The target is an HPt domain-containing protein from Nitrospira, and the sequence used may represent a single domain of it. The site considered here is a mostly helical surface with polar, charged and hydrophobic side chains.

The target sequence is: MMHHHAEPGSDKIPVRIDSSLEAIIPGFLANRQRDLTTIESCLKQGDLNTIRMLGHRMKGDGGGYGFDQISVIGDQLERAAMAHNLSALQDHLKGLKDFLARVEIVYIH

The binder is a 124-residue nanobody (VHH), which starts as: QVQLQESGGGLVQAGGSLKLSCTASGLTFSVYAMGWFRQIARKKREFVASISSDGSSTNYLDSVKGRFIISRDDAKNTLYLQMNSLKPEDTAVYYCAAALLYFGTPPESEYDYWGQGTQVTVSS

Co-folded model of the target and the binder:
Amino acid sequence: MMHHHAEPGSDKIPVRIDSSLEAIIPGFLANRQRDLTTIESCLKQGDLNTIRMLGHRMKGDGGGYGFDQISVIGDQLERAAMAHNLSALQDHLKGLKDFLARVEIVYIH
Amino acid sequence: QVQLQESGGGLVQAGGSLKLSCTASGLTFSVYAMGWFRQIARKKREFVASISSDGSSTNYLDSVKGRFIISRDDAKNTLYLQMNSLKPEDTAVYYCAAALLYFGTPPESEYDYWGQGTQVTVSS
């Protein structure tokens, strides 16, 4: 009996970005990777206030660059931190990690 | 409760040295960029020095370059400012501040937390 797995590479998440932003998007994504690392550290230390602040900032910044999923995750992190819901924080952090691993930028004219 | 507490200020003769400390509690110190600001009487608060969260990048006000050294000890949750070759114009209240920012010198508006300040007085 054989089982099939979805190929990881087929699960990319395309995000369409105006080509005029091409110079700044790599830095924006690098900052989201630093957010991930920062939130992991804060969660281990129980620093939920720093997570709330980062979530709030991420919520606003995502929309400004056309990354609606980043804004959704930011809002989720902010709300879960305010509620002291560690289980939800872990789930949303996994969601951020997954999105950043799978996002593929498609520059459009 | 985030708290930043400065210490090490005092009266010193021109040409002398002081080392300021700022102890932080209630935050994950290692993820914050840190800065020193100073306020000379009746003037706007001005940037003095900053250090990135990982300690790899420092910036200084031009008039203090070569005389002041910012450093951090994350194990002690403490920020330092070594002030050498002090001049009367360095007389001010010195404040430490923390910003959740990854690159560059955070503008004053990006600092989320501030200490109460410590007085440094440099006599002629």

Numbering is sequential along each chain and follows no antibody scheme. The site comprises the helical target residues Asn31, Arg34, Asp35, Thr38, Ser41, Cys42, Gln45, Asn49, Thr50, Met53, Leu54 and Arg57, together with Asp47 in a loop. Every substitution is made in the binder, and each candidate is built on and compared with the best design so far, called the reference. All structures and binding changes are computational predictions, with no laboratory measurement behind them.

The first candidate is p.Thr28Ser + p.Val31Met + p.Leu100Met. In CDR1, Thr28 rests against target Gln45 and Asp47 and hydrogen-bonds to the latter, while Val31 meets target Thr38. In CDR3, Leu100 lies against target Thr50, Met53 and Leu54, with a backbone hydrogen bond to Arg57. Predicted binding is greatly reduced, and the binder cannot be placed reliably. The longer methionines may fit poorly, although the three effects cannot be separated.

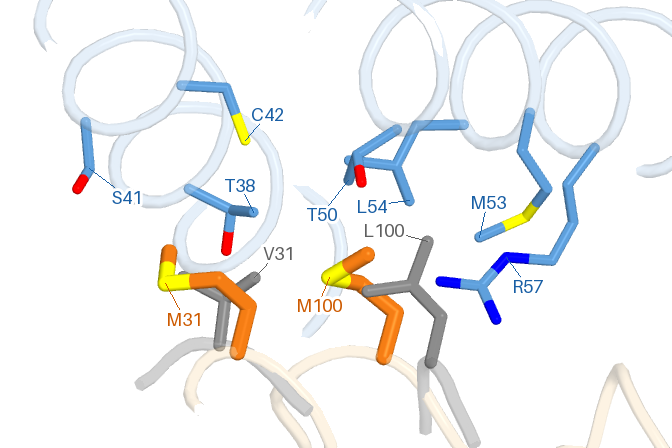
p.Leu100Met and p.Val31Met near target Thr38, Met53 and Leu54, with old side chains in gray, new ones in orange and target residues in blue. The close-ups each come from a single predicted structure, whose polar contacts are dashed; only those that persist from model to model count as bonds in the text.

In p.Leu27Ile + p.Tyr32Pro + p.Leu100Tyr, Leu100 is replaced along with Leu27, which grazes target Asp47, and Tyr32, which contacts and hydrogen-bonds to target Thr50. This candidate is predicted to bind much worse, and no dependable complex emerges. Proline cannot supply the tyrosine hydrogen bond, and a ring at position 100 may be too bulky.

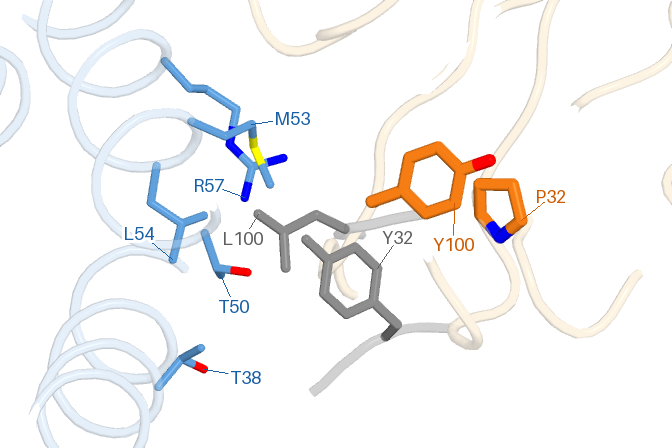
p.Leu100Tyr and p.Tyr32Pro beside target Thr50, Met53 and Leu54.

The candidate p.Leu27Phe + p.Gly104Pro + p.Pro106Arg alters the marginal contact with target Asp47 and two CDR3 residues that have no persistent partner. Predicted binding is improved, and it becomes the reference. Phe27 brushes target Asp47 and Thr50, while Pro104 and Arg106 remain off the interface. Binder Asp112 gains a salt bridge to target Arg57, whereas binder Tyr102 loses its contacts with target Asn31 and Asp35. These mixed changes do not clearly explain the gain, which may arise from loop shape.

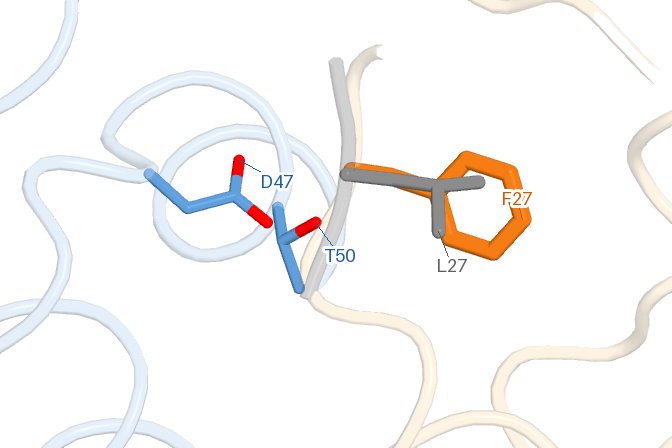
p.Leu27Phe beside target Asp47 and Thr50.

With p.Val31Ile + p.Leu100Ile + p.Tyr102Asn, the replaced residues touch target Thr38, the patch around target Met53, and target Arg34, respectively. Predicted binding is sharply reduced, leaving the binder's position uncertain. Altered aliphatic shapes and the loss of the aromatic ring could each contribute.

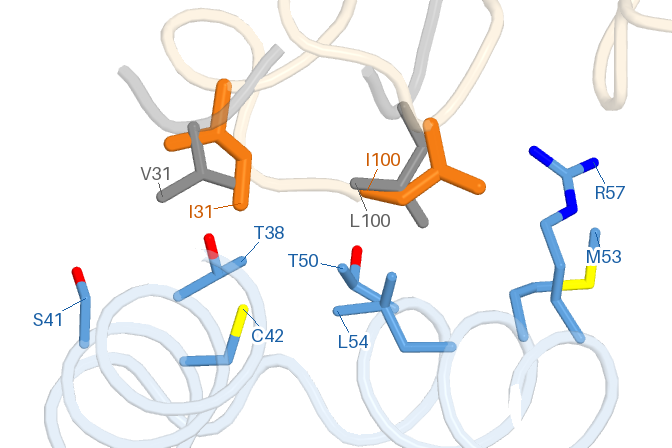
p.Leu100Ile and p.Val31Ile near target Thr38, Met53 and Leu54.

Next comes p.Thr28Asn + p.Tyr102Met + p.Tyr113Phe. Thr28 hydrogen-bonds to target Asp47, Tyr102 leans on target Arg34, and Tyr113 hydrogen-bonds to target Asn49 while touching Met53. The candidate is predicted to bind far worse and yields no trustworthy arrangement. Each substitution removes a hydroxyl, so disrupted hydrogen bonding is a plausible cause.

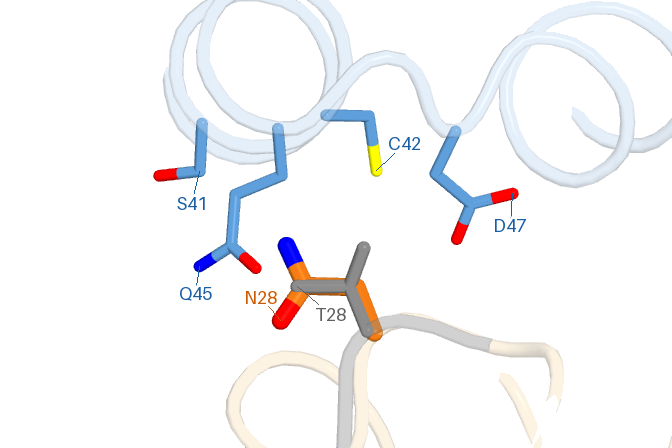
p.Thr28Asn, overlaid on the earlier design's pose, near target Gln45 and Asp47.

The pair p.Val31Ile + p.Tyr32Ser changes the CDR1 residues that meet target Thr38 and Thr50. A large reduction in predicted binding follows, with no reliable placement. Serine is probably too short to stand in for tyrosine, though the larger residue at position 31 may also matter.

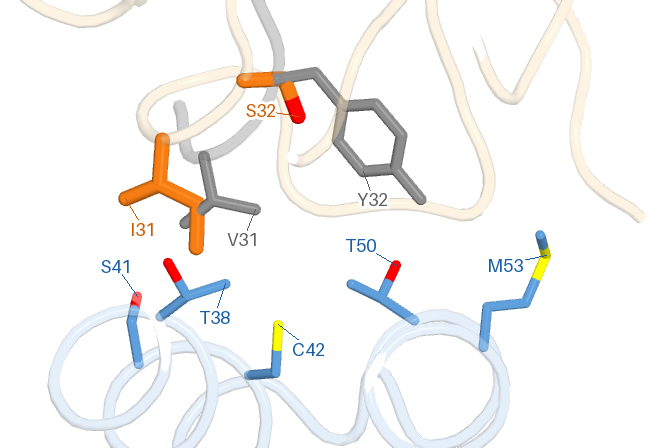
p.Val31Ile and p.Tyr32Ser near target Thr38 and Thr50.

In p.Phe103Gly + p.Glu108Pro, neither replaced residue contacts the target consistently in the reference. Predicted binding is improved, and both substitutions are carried forward. The new residues also lack stable contacts, but binder Tyr102 again touches target Asn31 and hydrogen-bonds to target Asp35, now at its backbone as well as its side chain. Glycine's flexibility and proline's rigidity may together help CDR3 present this tyrosine.

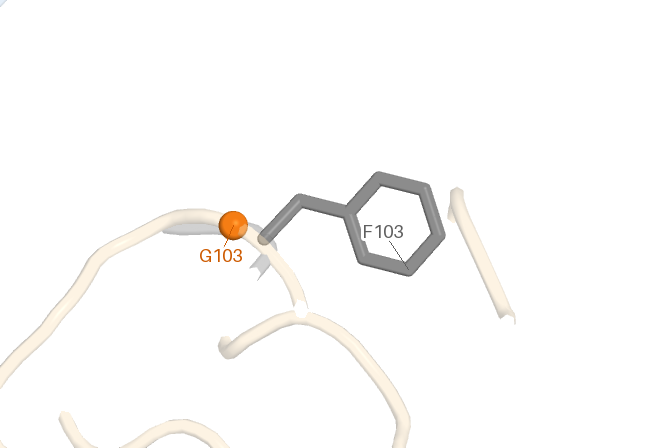
p.Phe103Gly, with no target residue close enough to be drawn.

The candidate p.Phe27Leu + p.Gly103Phe restores two starting residues, replacing a ring that skims target Asp47 and Thr50 and a glycine without a steady partner. It is predicted to bind worse. Leu27 grazes only target Asp47 and Phe103 finds no lasting contact, while packing is lost between binder Thr28 and target Asp47 and between binder Tyr102 and target Asn31. Phe27, Gly103 or both thus appear to support their neighbours.

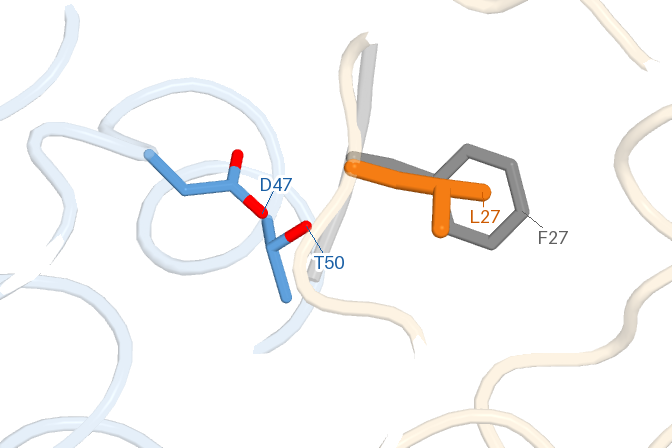
p.Phe27Leu beside target Asp47 and Thr50.

The single substitution p.Leu100Phe replaces the leucine seated on target Thr50, Met53 and Leu54. Predicted binding is greatly reduced, and the complex is no longer well defined. Since phenylalanine is also hydrophobic, the patch seems to select for size and shape.

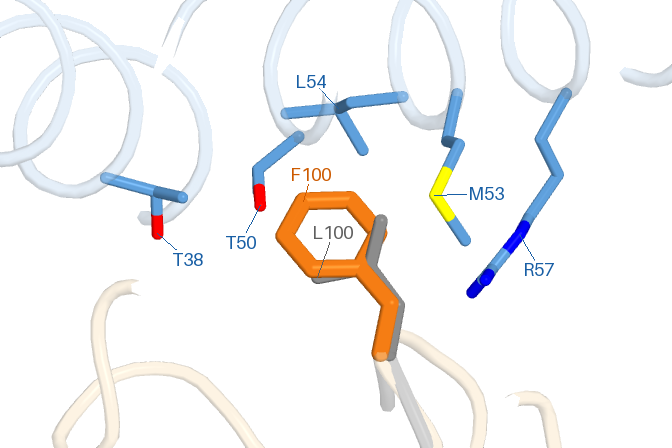
p.Leu100Phe, overlaid on the earlier design's pose, near target Thr50, Met53 and Leu54.

In p.Val31Gln + p.Asp112Phe, the original residues contact target Thr38 and Met53, respectively. The candidate is predicted to bind much worse, without a credible binding geometry. Glutamine may be too long or polar for the valine's place, and phenylalanine removes a negative charge that could complement target Arg57.

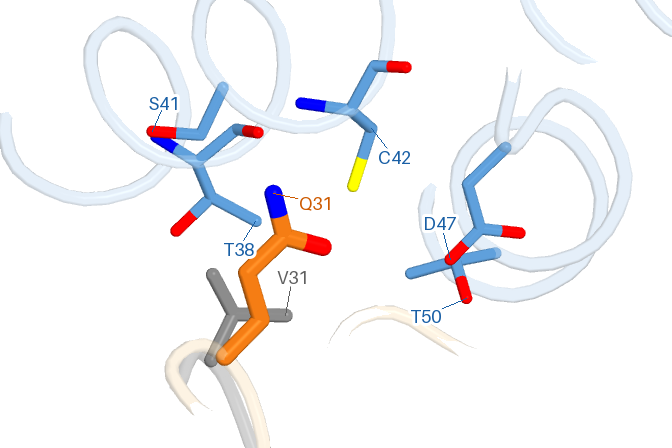
p.Val31Gln, overlaid on the earlier design's pose, near target Thr38, Ser41 and Cys42.

The combination p.Thr28Tyr + p.Leu100Gln + p.Tyr102Arg replaces the partner of target Asp47, the leucine on the hydrophobic patch, and the tyrosine now engaging target Asn31, Arg34, Asp35 and Thr38. Predicted binding is strongly reduced, and new contacts cannot be assigned. Bulk at position 28, polarity at 100 and positive charge at 102 are all possible causes.

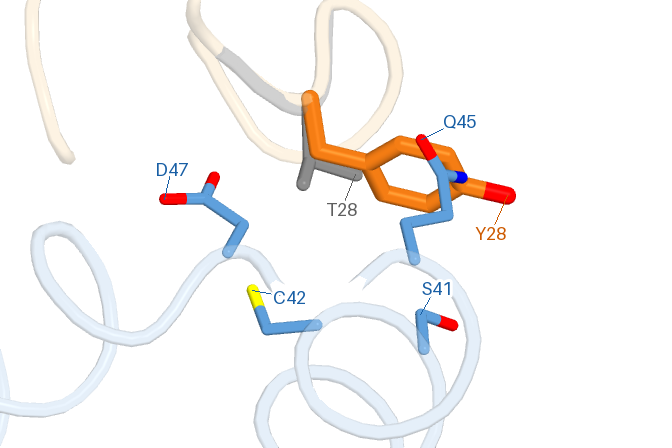
p.Thr28Tyr, overlaid on the earlier design's pose, near target Cys42, Gln45 and Asp47.

With p.Leu101Ile + p.Tyr102Arg, the same tyrosine is exchanged alongside Leu101, which lightly touches target Arg57. Predicted binding is reduced. Ile101 has no persistent contact, and Arg102 lies against target Arg34 without the tyrosine's hydrogen bonds. That loss and the proximity of like charges probably outweigh a new contact between binder Thr28 and target Cys42.

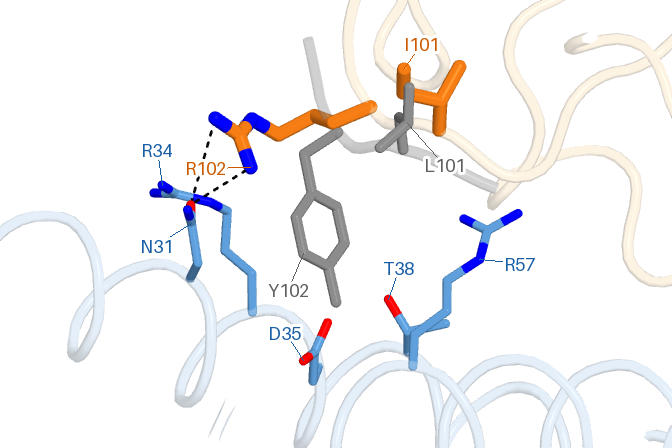
p.Tyr102Arg and p.Leu101Ile with target Asn31, Arg34, Asp35, Thr38 and Arg57.

The candidate p.Val31Ala + p.Leu100Gly + p.Leu101Tyr changes the residues facing target Thr38, the Met53 patch and Arg57. It is predicted to bind far worse, with no settled position on the target. Truncation at positions 31 and 100 likely removes useful packing, while the effect of Tyr101 is unresolved.

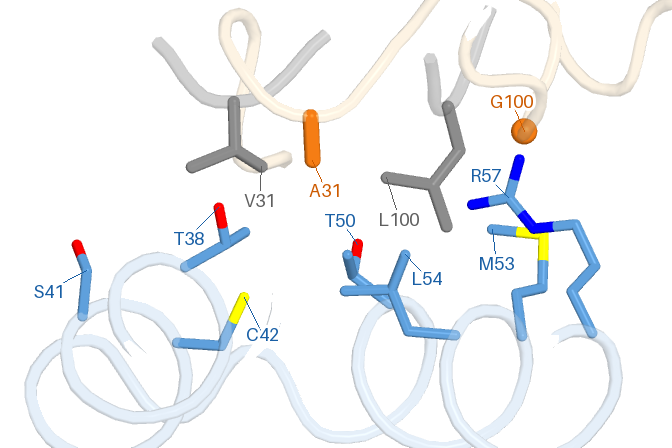
p.Leu100Gly and p.Val31Ala near target Thr38, Met53 and Leu54.

Within CDR1, p.Phe27Tyr + p.Thr28Ser + p.Tyr32Trp replaces the peripheral phenylalanine and the hydrogen-bond partners of target Asp47 and Thr50. Predicted binding is greatly reduced. Tyr27 grazes target Asp47, and Ser28 keeps a side-chain hydrogen bond to it but loses the backbone one. Trp32 contacts target Thr50 and Met53 without hydrogen bonding, which suggests that a larger ring does not compensate for the lost polar interactions.

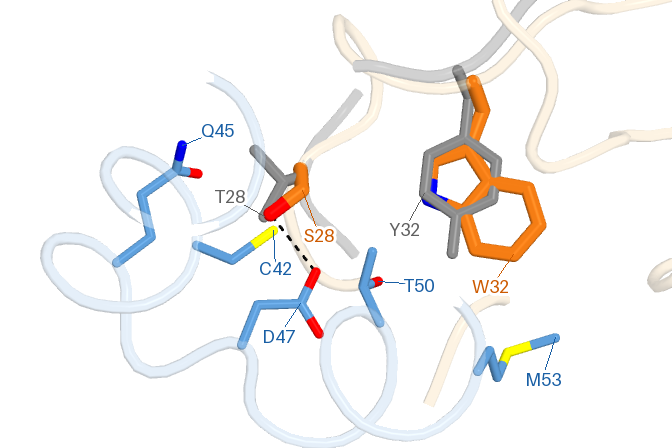
p.Thr28Ser and p.Tyr32Trp near target Asp47, Thr50 and Met53.

Tested alone, p.Leu100Ile puts an isomer in place of the leucine on target Thr50, Met53 and Leu54. The candidate is predicted to bind much worse. Ile100 retains target Thr50, Leu54 and the backbone bond to Arg57 but loses Met53, and binder Tyr102 loses its hydrogen bonds to target Thr38 and the Asp35 backbone. Branching closer to the main chain apparently disturbs both local packing and the adjoining loop.

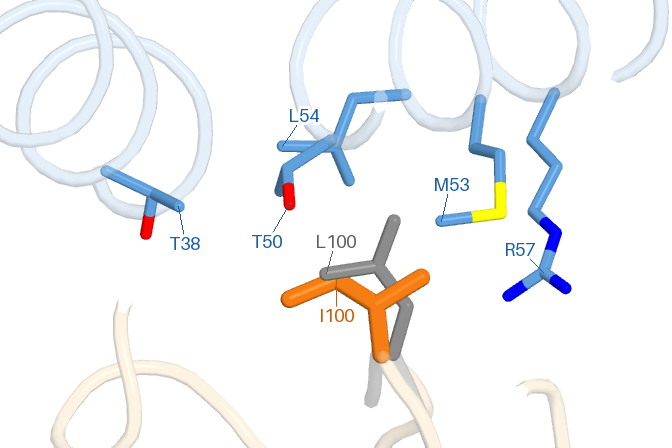
p.Leu100Ile with target Thr38, Thr50, Met53, Leu54 and Arg57.

The reversion p.Pro104Gly + p.Arg106Pro involves two residues with no sustained target contact. Predicted binding is sharply reduced. The restored residues likewise stay off the interface, but binder Tyr102 loses its bond to the backbone of target Asp35. Contacts explain little of so large an effect, which may reflect CDR3 conformation.

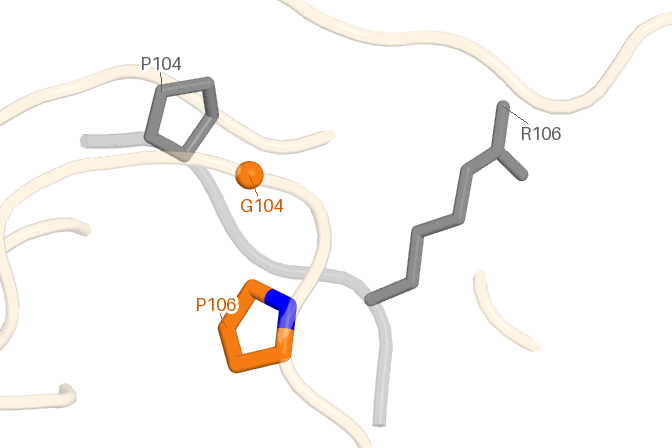
p.Pro104Gly and p.Arg106Pro, with the old binder overlaid on the new pose and no target residue close enough to be drawn.

In p.Thr28Ala + p.Asp112Tyr + p.Tyr113Phe, Thr28 and Tyr113 are the hydrogen-bond partners of target Asp47 and Asn49, and both Asp112 and Tyr113 touch target Met53. Far worse binding is predicted. Ala28 keeps its packing and backbone bond to target Asp47, Tyr112 still meets target Met53, and Phe113 only skims target Asn49 and Met53. The missing hydroxyl bonds are a likely cause, though the lost charge may contribute.

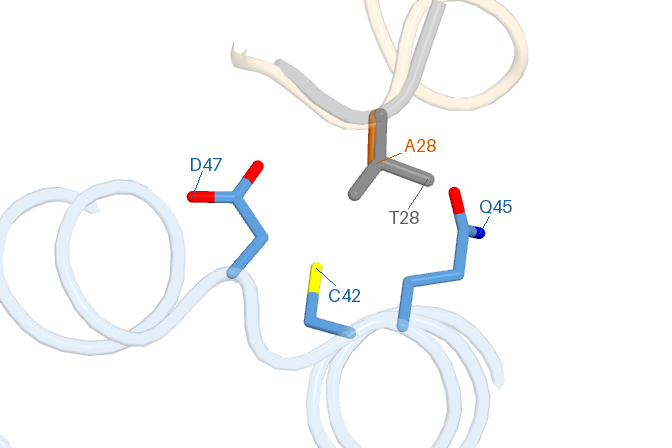
p.Thr28Ala near target Cys42, Gln45 and Asp47.

The substitution p.Leu101Asn replaces a leucine in marginal contact with target Arg57. Predicted binding is improved, making this the reference. Asn101 touches the same arginine just as lightly, so this contact does not explain the gain. A small polar side chain may better suit the edge of the interface.

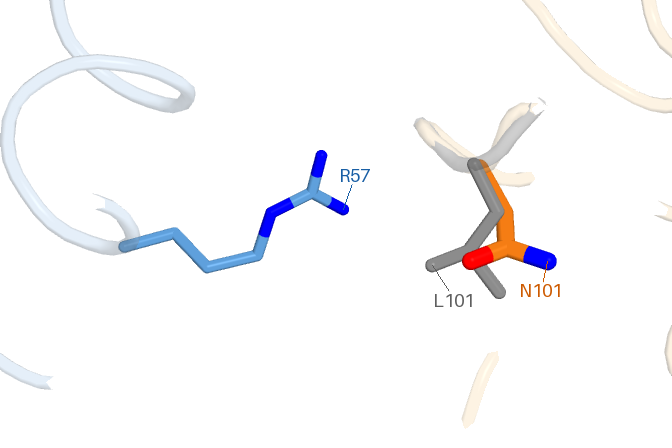
p.Leu101Asn beside target Arg57.

The best design overall therefore carries p.Leu27Phe + p.Leu101Asn + p.Phe103Gly + p.Gly104Pro + p.Pro106Arg + p.Glu108Pro and is predicted to bind far better than the starting nanobody. Its interface is modelled with confidence and includes a salt bridge between Asp54 of binder CDR2 and target Arg34.

Its sequence is: QVQLQESGGGLVQAGGSLKLSCTASGFTFSVYAMGWFRQIARKKREFVASISSDGSSTNYLDSVKGRFIISRDDAKNTLYLQMNSLKPEDTAVYYCAAALNYGPTRPPSEYDYWGQGTQVTVSS

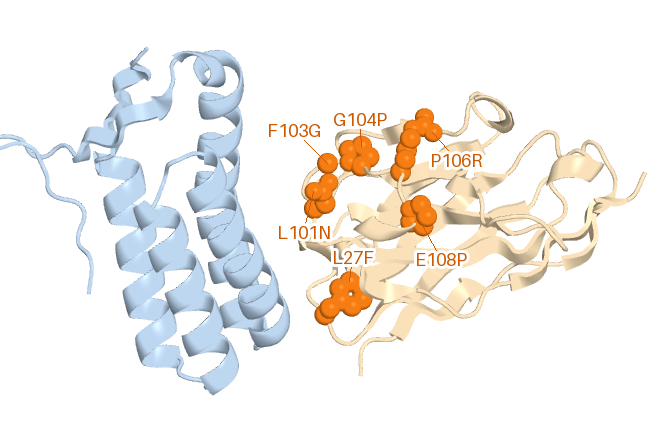
The final complex, with the target in pale blue, the binder in pale orange and side chains that differ from the start as orange spheres.

For this target, the predictions favor leucine at binder position 100, against target Thr50, Met53 and Leu54, where isoleucine or phenylalanine alone is very costly. They also favor hydroxyl-bearing binder residues around it: Thr28 for target Asp47, Tyr32 for target Thr50, Tyr102 for target Asp35 and Thr38, and Tyr113 for target Asn49. A compact Val31 on target Thr38 and Asp112 on target Met53 appear worth keeping too, although the evidence for these and the hydroxyl-bearing residues comes from combined substitutions. The changes to avoid are reshaping the aliphatic contacts, removing the hydrogen bonds and, probably, placing positive charge beside target Arg34. The predicted gains come from positions with little or no direct contact, namely a polar Asn101 and, in combination, Phe27 and a CDR3 containing Gly103, Pro104, Arg106 and Pro108, which may hold the contacting side chains in a more suitable arrangement.